# An antibody Fv against a helix and strand of a DUF4160 protein

This site on the DUF4160 domain-containing protein from Alphaproteobacteria mixes charged side chains with aromatic rings along a helical surface and a neighbouring strand. A binder has to cover the nonpolar parts while giving partners to the polar groups it takes out of water.

Target sequence: MPVIFRQDGFRFFFYSNEGSPLEPIHVHVRKGEGDAKFWLSPVGLAASDGFDARTLRQLEKIVQDRATFIERAWHEHFG

Starting Fv: VH: QITLKESGPTLVKPTQTLTLTCTFSGFSLATDPSADSWIRQPPGKALEWLALIIYLDMKVNNPSLKSRLTVTKDTSKNQVVLTMTNMDPVDTATYYCARFKIRGGLAYWGQGTLVTVSS VL: DIQMTQSPSSLSTSVGDRVTITCRASQGIDIYLAWYQQKPGKAPKLLIYEASKLQSGVASRFSGSGSGTDFTFTISSLQPEDVATYFCQQFLSDKLTFGQGTKLEIK

A model of the two together, with the target as the first chain:
């Protein structure tokens, strides 16, 4: 799966099979056993496992700060 | 070919509102999934980012200027518009619009327009 | 915010010389750094994106390298038309930031 960028040991990436025309733009985040999914329009948590609330707030801020970068990467990857 | 052109006043008095328009050719703002930015450069100084607007109207303004800036998109005219309130002589600069290449940096720039703020 | 510190601020050298300019980010930006050339009175021109990828139509004497926080821009053999100011810029954070620029002259 293509990693879009890394920050503080977190990997931000897309799964190849998630470019469904019906699914909104989103990004996956992984560090260790933790996993999260964030929507982009608007930015918000979709699902998570293994991250505490403080970490999820940190990740949401990172996704918000890079929202236009992530959206450009999505369109380049999925069309 | 993709082209960008800035238009608007070149002379503005202090306290007035500046409105600049970026007109795009060679693609459609309504359908092209990229981002556009307003950037300024005071004479002899570094580039300063002003605002970013993306395909789905998400906007990010420079926080040091946030209350003064409005960016809007008019897809029917293929234009992005910057409005900047309460102009001051320190805002004298060349103003550029620029567009990201999807996998790149700012690949497309307008020629720029010098805006002078003086009494 | 991510500050970009560029050095040197100016450089004077001879045609044919190798030119090296560095850029440091205050936070990790992965590979998401661009280099621009700006000639007096003109808009910036994108030369390098993703730290090392050459933009279409740009001469092969221009190159870039680095990742994380430390980046280098190189002109392998300086030409007269390369007299310009060069800027780095990060494009990972939506709050775009530029280096202060390096003015390159031929002595």
């Amino acid at each position: 799966m293509p990693v879009i960028f890394r920050q503080d040991g977190f990997r931000f990436f897309f799964y190849s099979n998630e470019g469904s025309p019906l699914e909104p733009i989103h990004v996956h985040v992984r560090k260790g056993e933790g996993d999260a999914k964030f929507w982009l329009s608007p930015v918000g948590l979709a699902a998570s496992d293994g991250f505490d609330a403080r970490t999820l707030r940190q990740l949401e801020k990172i996704v918000q700060d890079r929202a236009t970068f992530i959206e450009r990467a999505w369109h380049e990857h999925f069309g | 070919q993709i082209t960008l052109k800035e238009s608007g006043p070149t002379l503005v008095k202090p306290t007035q509102t500046l409105t600049l328009t970026c007109t795009f050719s060679g693609f459609s703002l309504a359908t092209d999934p990229s981002a556009d930015s307003w950037i300024r450069q005071p004479p002899g100084k570094a580039l300063e980012w002003l605002a970013l607007i993306i395909y789905l109207d998400m906007k990010v303004n420079n926080p040091s200027l946030k209350s003064r800036l409005t960016v809007t998109k008019d897809t029917s005219k293929n234009q992005v518009v910057l409005t900047m309130t309460n102009m001051d002589p320190v805002d004298t600069a060349t103003y550029y619009c620029a567009r990201f290449k999807i996998r790149g940096g700012l690949a497309y720039w307008g020629q720029g327009t010098l805006v002078t703020v003086s009494s | 915010d991510i500050q970009m510190t560029q050095s040197p601020s100016s450089l004077s050298t001879s045609v044919g010389d190798r030119v090296t300019i560095t850029c440091r980010a205050s936070q990790g930006i992965d590979i998401y750094l661009a280099w621009y050339q700006q000639k007096p009175g003109k808009a910036p021109k994108l030369l390098i994106y993703e730290a090392s990828k050459l933009q279409s139509g740009v001469a092969s004497r221009f190159s870039g390298s680095g990742s994380g926080t430390d980046f280098t821009f190189t002109i392998s053999s300086l030409q007269p038309e390369d007299v310009a100011t060069y800027f780095c810029q990060q494009f990972l954070s939506d709050k775009l930031t530029f280096g202060q620029g390096t003015k390159l002259e031929i002595k």

Binder residues are marked VH or VL, and all others belong to the target. Numbering is sequential along each chain and follows no antibody scheme. The structures and binding changes described here are computational predictions, not experimental observations.

## CDR-H3 beside the helix

The first step changes VH Ile102 to Gly, and the modelled interface improves. The isoleucine rests against target Glu76, whereas the glycine makes a backbone hydrogen bond to Arg72. VH Tyr55 also gains contact with His75, and the VL Phe91 backbone bonds to Arg72. Removing the branched side chain probably lets the loops settle closer to the helix. The glycine is carried forward.

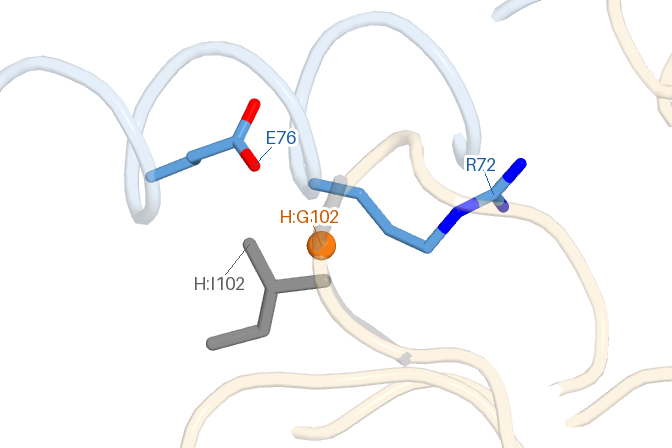
VH Ile102 to Gly, with the old side chain in gray, the new residue in orange and target Arg72 and Glu76 in blue. In every panel, a dashed line is a polar contact in that particular model; the text goes by what most predictions agree on, which may be fewer bonds.

## The VL loops across helix and strand

With VL Asp94 to Trp, in CDR-L3, the modelled interface deteriorates sharply. The aspartate makes a main-chain hydrogen bond with target Asp65 and also bonds to Thr68 and the backbone of Ala67, Thr68 and Phe69. The variant has no reliable placement, plausibly because a bulky indole cannot reproduce this compact polar network.

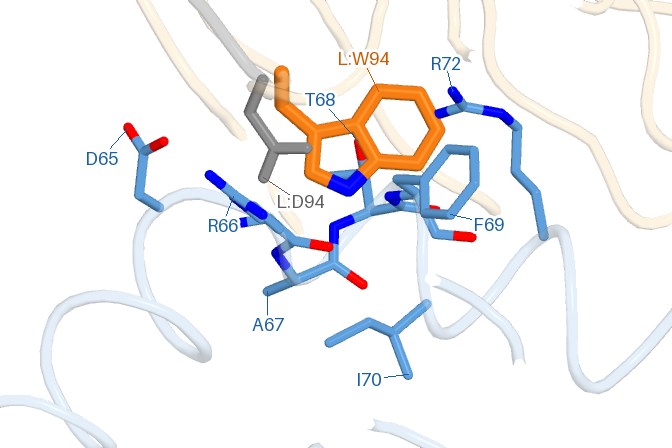
VL Asp94 to Trp, overlaid on the earlier pose, with target Asp65 through Ile70 and Arg72.

Changing VL Tyr32 to Arg in CDR-L1 also makes the modelled interface deteriorate greatly. The tyrosine bridges strand and helix, lying against target Ile4, Phe5 and Phe69 and hydrogen bonding to the Ile4 backbone. Arginine can donate hydrogen bonds but is probably a poor substitute for a ring in this hydrophobic patch, and the binding mode becomes uncertain.

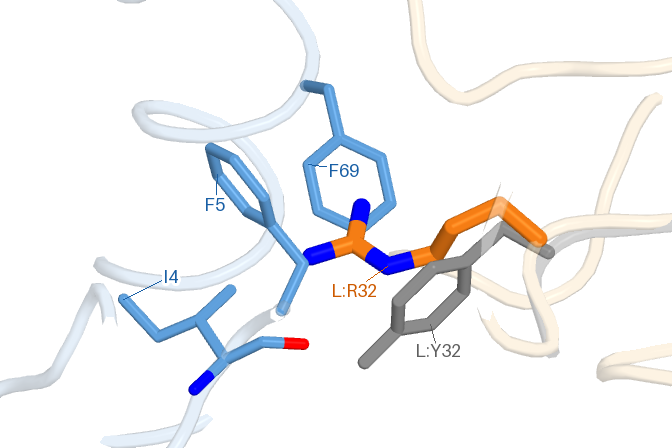
VL Tyr32 to Arg, overlaid on the earlier pose, with target Ile4, Phe5 and Phe69.

## Along the helical face

Next, VH Phe100 becomes Asn in CDR-H3, and the modelled interface deteriorates severely. The phenyl ring lies against target Arg72, whose flat, charged head suits an aromatic partner. A short amide presumably cannot supply that surface, though the variant gives no dependable structure to inspect.

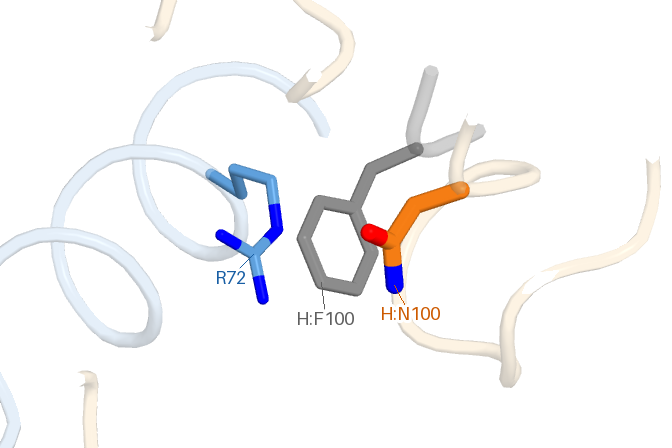
VH Phe100 to Asn beside target Arg72.

VL Asp94 to Asn brings another large deterioration of the modelled interface. Asparagine has nearly the shape of the aspartate that bonds to the target backbone from Ala67 to Phe69, yet the Fv can no longer be placed with confidence. Bulk alone therefore cannot explain this position. The likely requirement is a carboxylate, well suited to accepting hydrogen bonds from backbone NH groups.

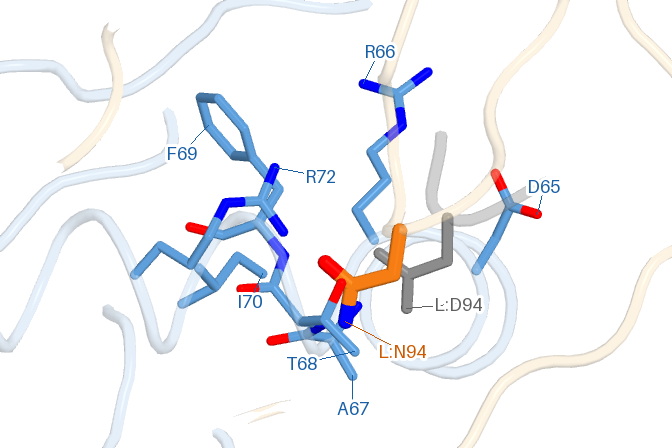
VL Asp94 to Asn, superposed on the earlier pose, with target Asp65 through Ile70 and Arg72.

When VL Asp94 goes to Tyr, the modelled interface again deteriorates heavily, and no trustworthy arrangement emerges. A hydroxyl at the far end of a ring seems unable to replace the aspartate's close bonds around target Thr68, consistent with a need for a short acid.

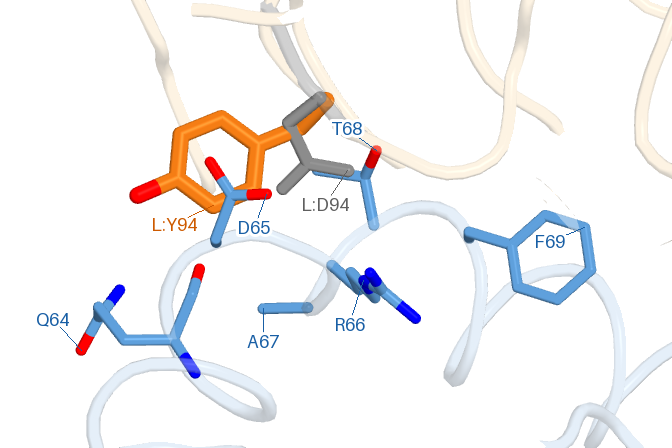
VL Asp94 to Tyr, superposed on the earlier pose, with target Gln64 through Phe69.

In CDR-H1, VH Ala35 to Gln causes the modelled interface to deteriorate markedly. The alanine methyl touches target Arg72, as does VH Phe100. Glutamine may simply be too long for that shared space, although the variant's geometry is too uncertain to show a clash.

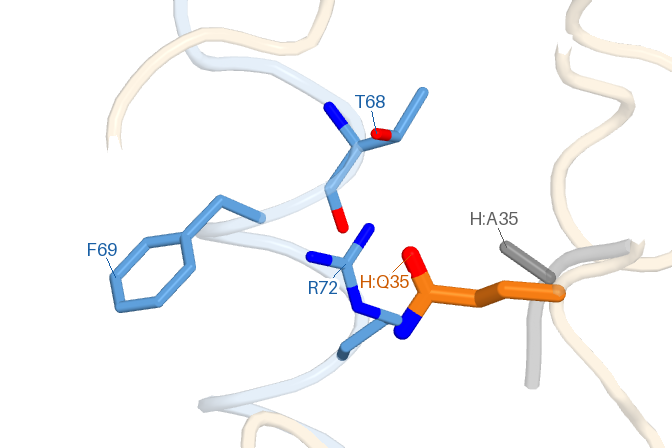
VH Ala35 to Gln, laid onto the earlier pose, with target Thr68, Phe69 and Arg72.

The next step takes VH Gly102 to Tyr, and the modelled interface deteriorates steeply. Glycine bonds to target Arg72 through its backbone, while tyrosine leaves the docking unresolved. As with isoleucine, a side chain here may obstruct close approach or restrict the loop's conformation.

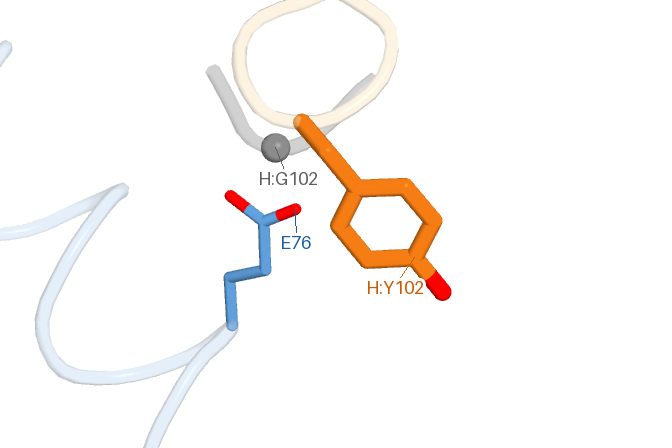
VH Gly102 to Tyr near target Glu76.

## The strand and the aromatic patch

On changing VL Asp30 to Gln in CDR-L1, the modelled interface deteriorates substantially. Both residues touch target Phe5 and hydrogen bond to the Arg6 backbone. However, the Fv shifts, separating VH Ala35 from Arg72, VH Tyr55 from His75 and the VL Tyr32 ring from Ile4. The longer side chain appears to keep its own contacts at the expense of the wider fit.

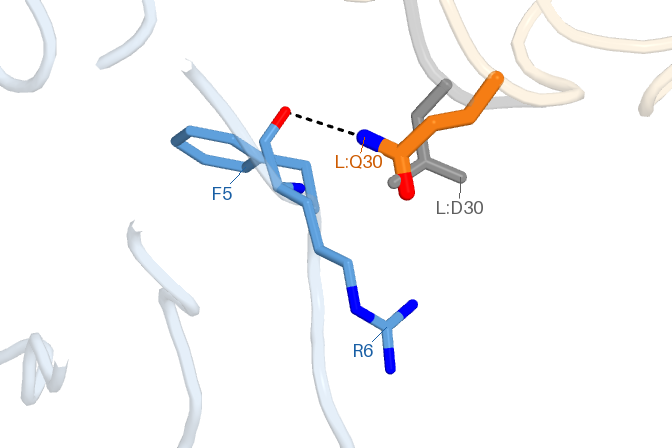
VL Asp30 to Gln with target Phe5 and Arg6.

VL Phe91 to Tyr, in CDR-L3, improves the modelled interface. Either ring sits against target Phe69, and the backbone hydrogen bond to Arg72 is absent from this variant's model. The added hydroxyl has no evident target partner, so the contacts do not explain the gain. VL Tyr91 joins VH Gly102 in the best design so far.

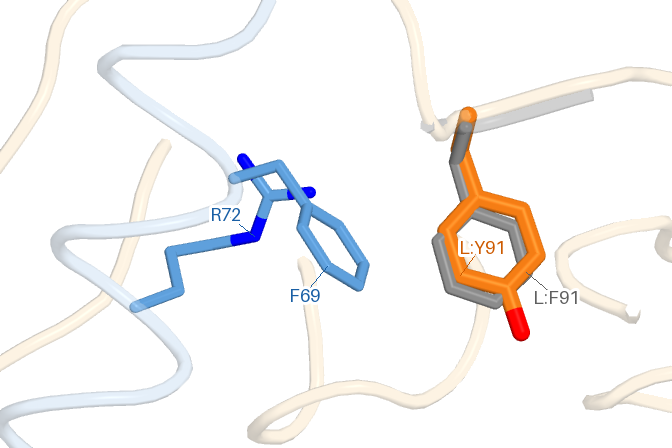
VL Phe91 to Tyr with target Phe69 and Arg72.

Next door, VL Leu92 to Phe makes the modelled interface deteriorate sharply. Leucine fits among target Phe5, Arg66 and Phe69, whereas the phenylalanine variant finds no convincing orientation. Hydrophobicity is apparently not enough, and a larger, rigid ring may be the wrong shape for this space.

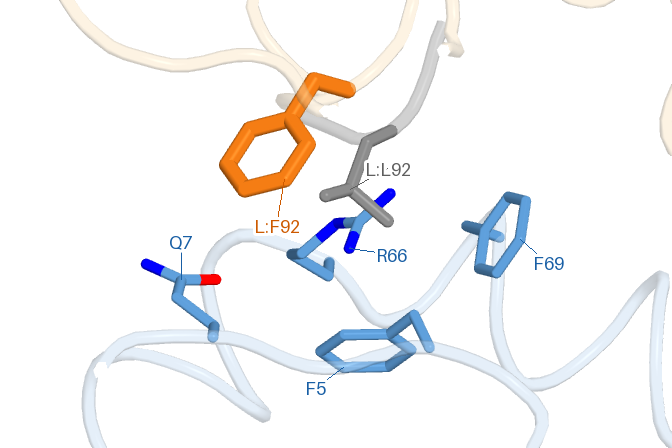
VL Leu92 to Phe among target Phe5, Gln7, Arg66 and Phe69.

## Side chains flanking the helix

With VH Phe100 to Tyr, the modelled interface deteriorates. The ring still lies against target Arg72, and the VH Gly104 backbone even gains a hydrogen bond to that arginine. The contacts give no clear reason for the decline, although partly burying a hydroxyl could cost more than the new bond returns.

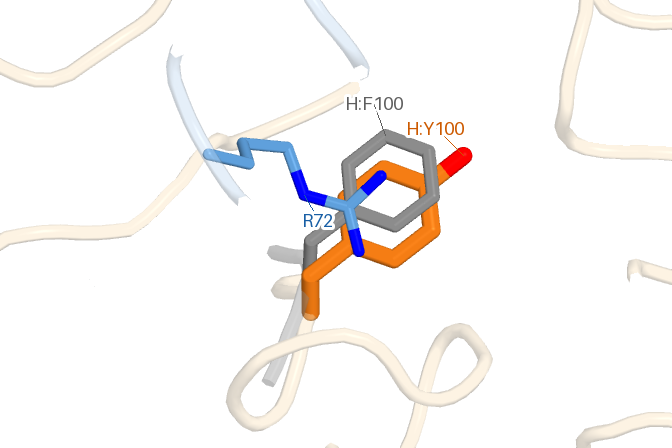
VH Phe100 to Tyr beside target Arg72.

In CDR-H2, VH Tyr55 to Ser produces a severe deterioration of the modelled interface. The tyrosine leans on target His75, and with serine the complex is no longer reliably predicted. Serine keeps a hydroxyl but has little reach or surface, which suggests that the ring matters here.

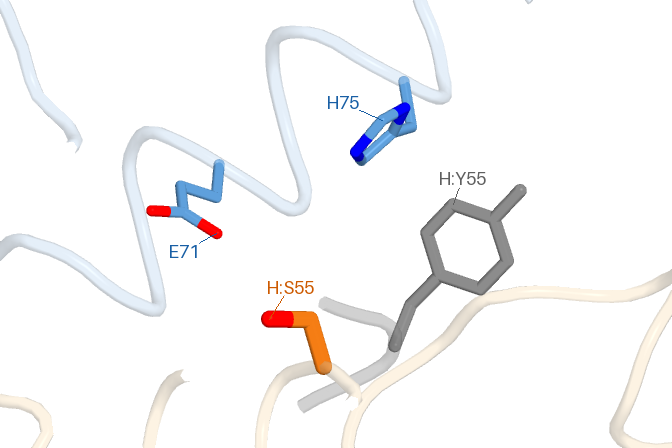
VH Tyr55 to Ser, overlaid on the earlier pose, with target Glu71 and His75.

VL Leu92 then goes to Thr, and the modelled interface deteriorates greatly, leaving the Fv's position in doubt. Shorter and more polar, threonine probably underfills the space that leucine occupies between target Phe5, Arg66 and Phe69. Together with the phenylalanine result, this points to a narrow tolerance for size and shape.

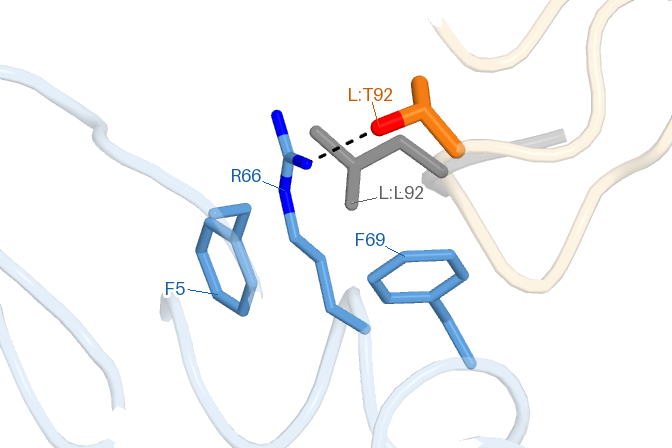
VL Leu92 to Thr among target Phe5, Arg66 and Phe69.

After VH Gly102 to Glu, the modelled interface deteriorates heavily. In the best design so far, the glycine only grazes target Arg72 and Glu76. Glutamate makes a backbone hydrogen bond to Arg72, but VH Ala35 loses contact with that arginine and VH Arg103 loses Phe69. Repulsion from Glu76 may contribute, but since isoleucine and tyrosine also trail glycine, a need for space or flexibility is the more general explanation.

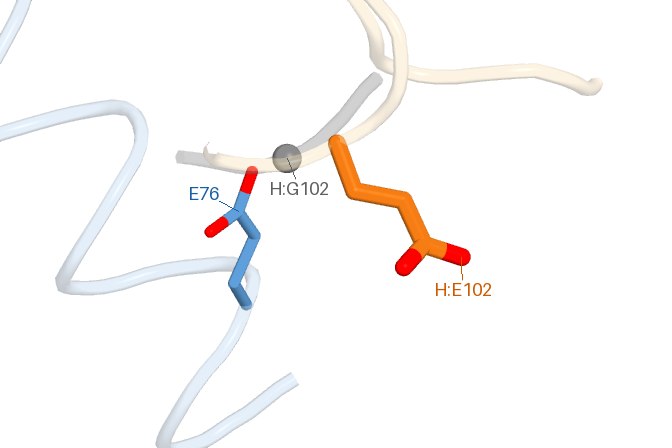
VH Gly102 to Glu near target Glu76.

## CDR-H2 and CDR-L3 around the helix

Changing VH Ile54 to Thr in CDR-H2 improves the modelled interface greatly. Threonine preserves the packing against target Thr68 and Glu71 and adds a hydrogen bond to Glu71. The backbones of VH Tyr55 and VH Leu56 now bond to Glu71 too, and VH Leu56 reaches Ile25. A smaller, polar branch seems to let the loop gather around a carboxylate that isoleucine could meet only with hydrocarbon. This edit is kept.

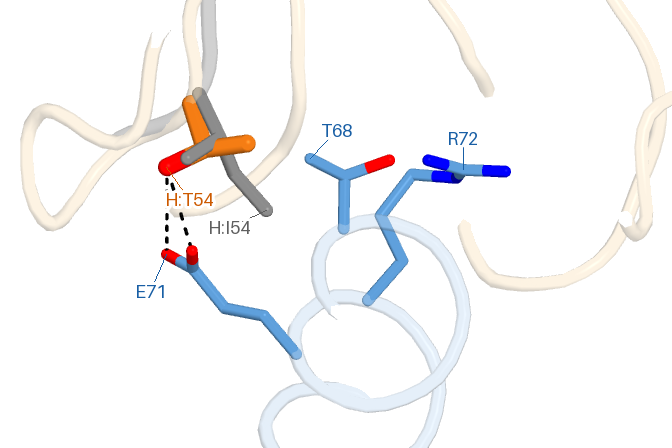
VH Ile54 to Thr with target Thr68, Glu71 and Arg72.

VL Ser93 to Ala, in CDR-L3, leaves the modelled interface essentially unchanged. Serine hydrogen bonds to target Asp65, while alanine merely brushes Asp65 and Arg66. That bond appears to be worth little, perhaps because water can replace it. The best design so far keeps serine.

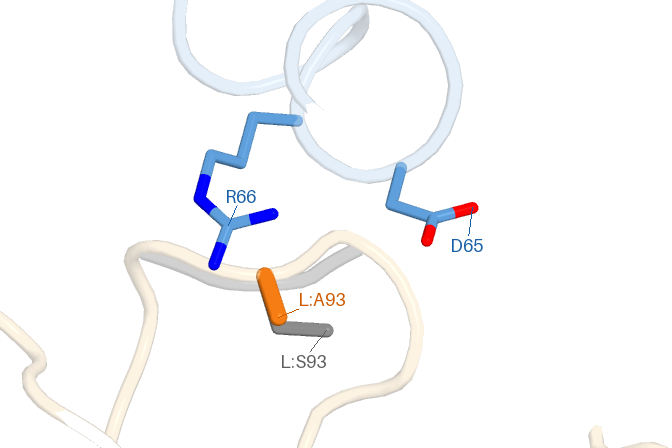
VL Ser93 to Ala beside target Asp65 and Arg66.

With VH Met58 to Ile, in CDR-H2, the modelled interface holds about steady. Methionine reaches target Leu40, Ala67 and Thr68, whereas isoleucine retains only Thr68, so the extra reach seems to add little. Methionine stays.

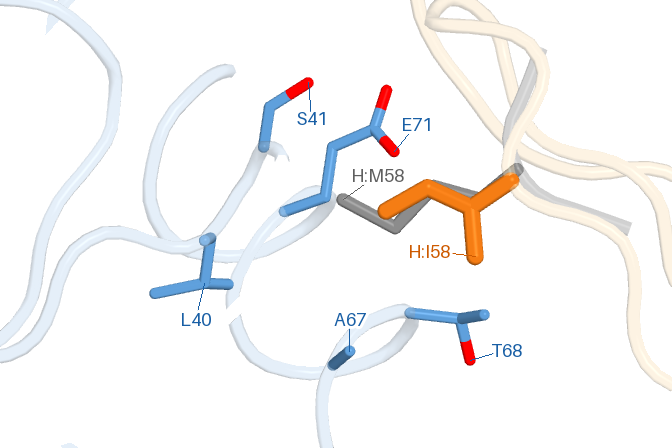
VH Met58 to Ile with target Leu40, Ser41, Ala67, Thr68 and Glu71.

## The whole interface

The best design of the series combines VH Ile102 to Gly, VL Phe91 to Tyr and VH Ile54 to Thr. Its modelled interface is greatly improved over the start and is predicted with confidence.

Final Fv: VH: QITLKESGPTLVKPTQTLTLTCTFSGFSLATDPSADSWIRQPPGKALEWLALITYLDMKVNNPSLKSRLTVTKDTSKNQVVLTMTNMDPVDTATYYCARFKGRGGLAYWGQGTLVTVSS VL: DIQMTQSPSSLSTSVGDRVTITCRASQGIDIYLAWYQQKPGKAPKLLIYEASKLQSGVASRFSGSGSGTDFTFTISSLQPEDVATYFCQQYLSDKLTFGQGTKLEIK

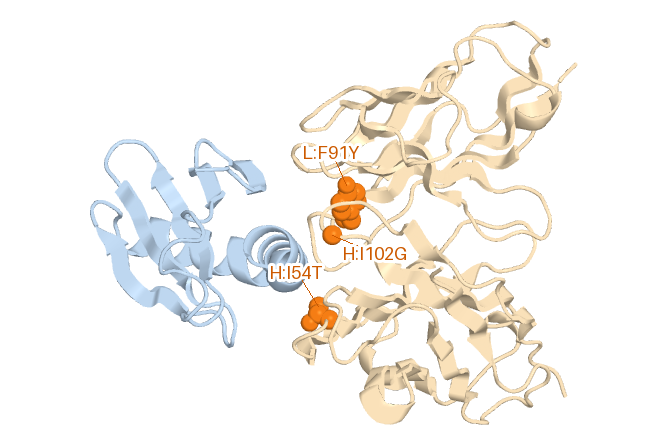
The final complex, with the target in pale blue, the binder in pale orange and the side chains that differ from the start as orange spheres.

On the VL side, the predictions favor short acids facing the target backbone: VL Asp94 at Ala67 through Phe69, and VL Asp30 at Arg6. For the patch around target Phe5 and Phe69, they favor the rings of VL Tyr32 and VL Tyr91 with the medium-sized aliphatic chain of VL Leu92.

On the VH side, they favor the small hydroxyl-bearing VH Thr54 at target Glu71, the ring of VH Tyr55 on His75, and VH Phe100 with the small VH Ala35 against Arg72. Glycine is preferred at VH 102, beside the salt bridge from VH Arg103 to Glu76. VL 93 and VH 58 each tolerate the alternative tried.

The predictions argue against adding bulk at VH 35 or VH 102, replacing the short acids, removing the contacting rings, adding polarity at VH 100 or resizing VL 92. An extra hydrogen bond seems to help only when the surrounding fit suits it.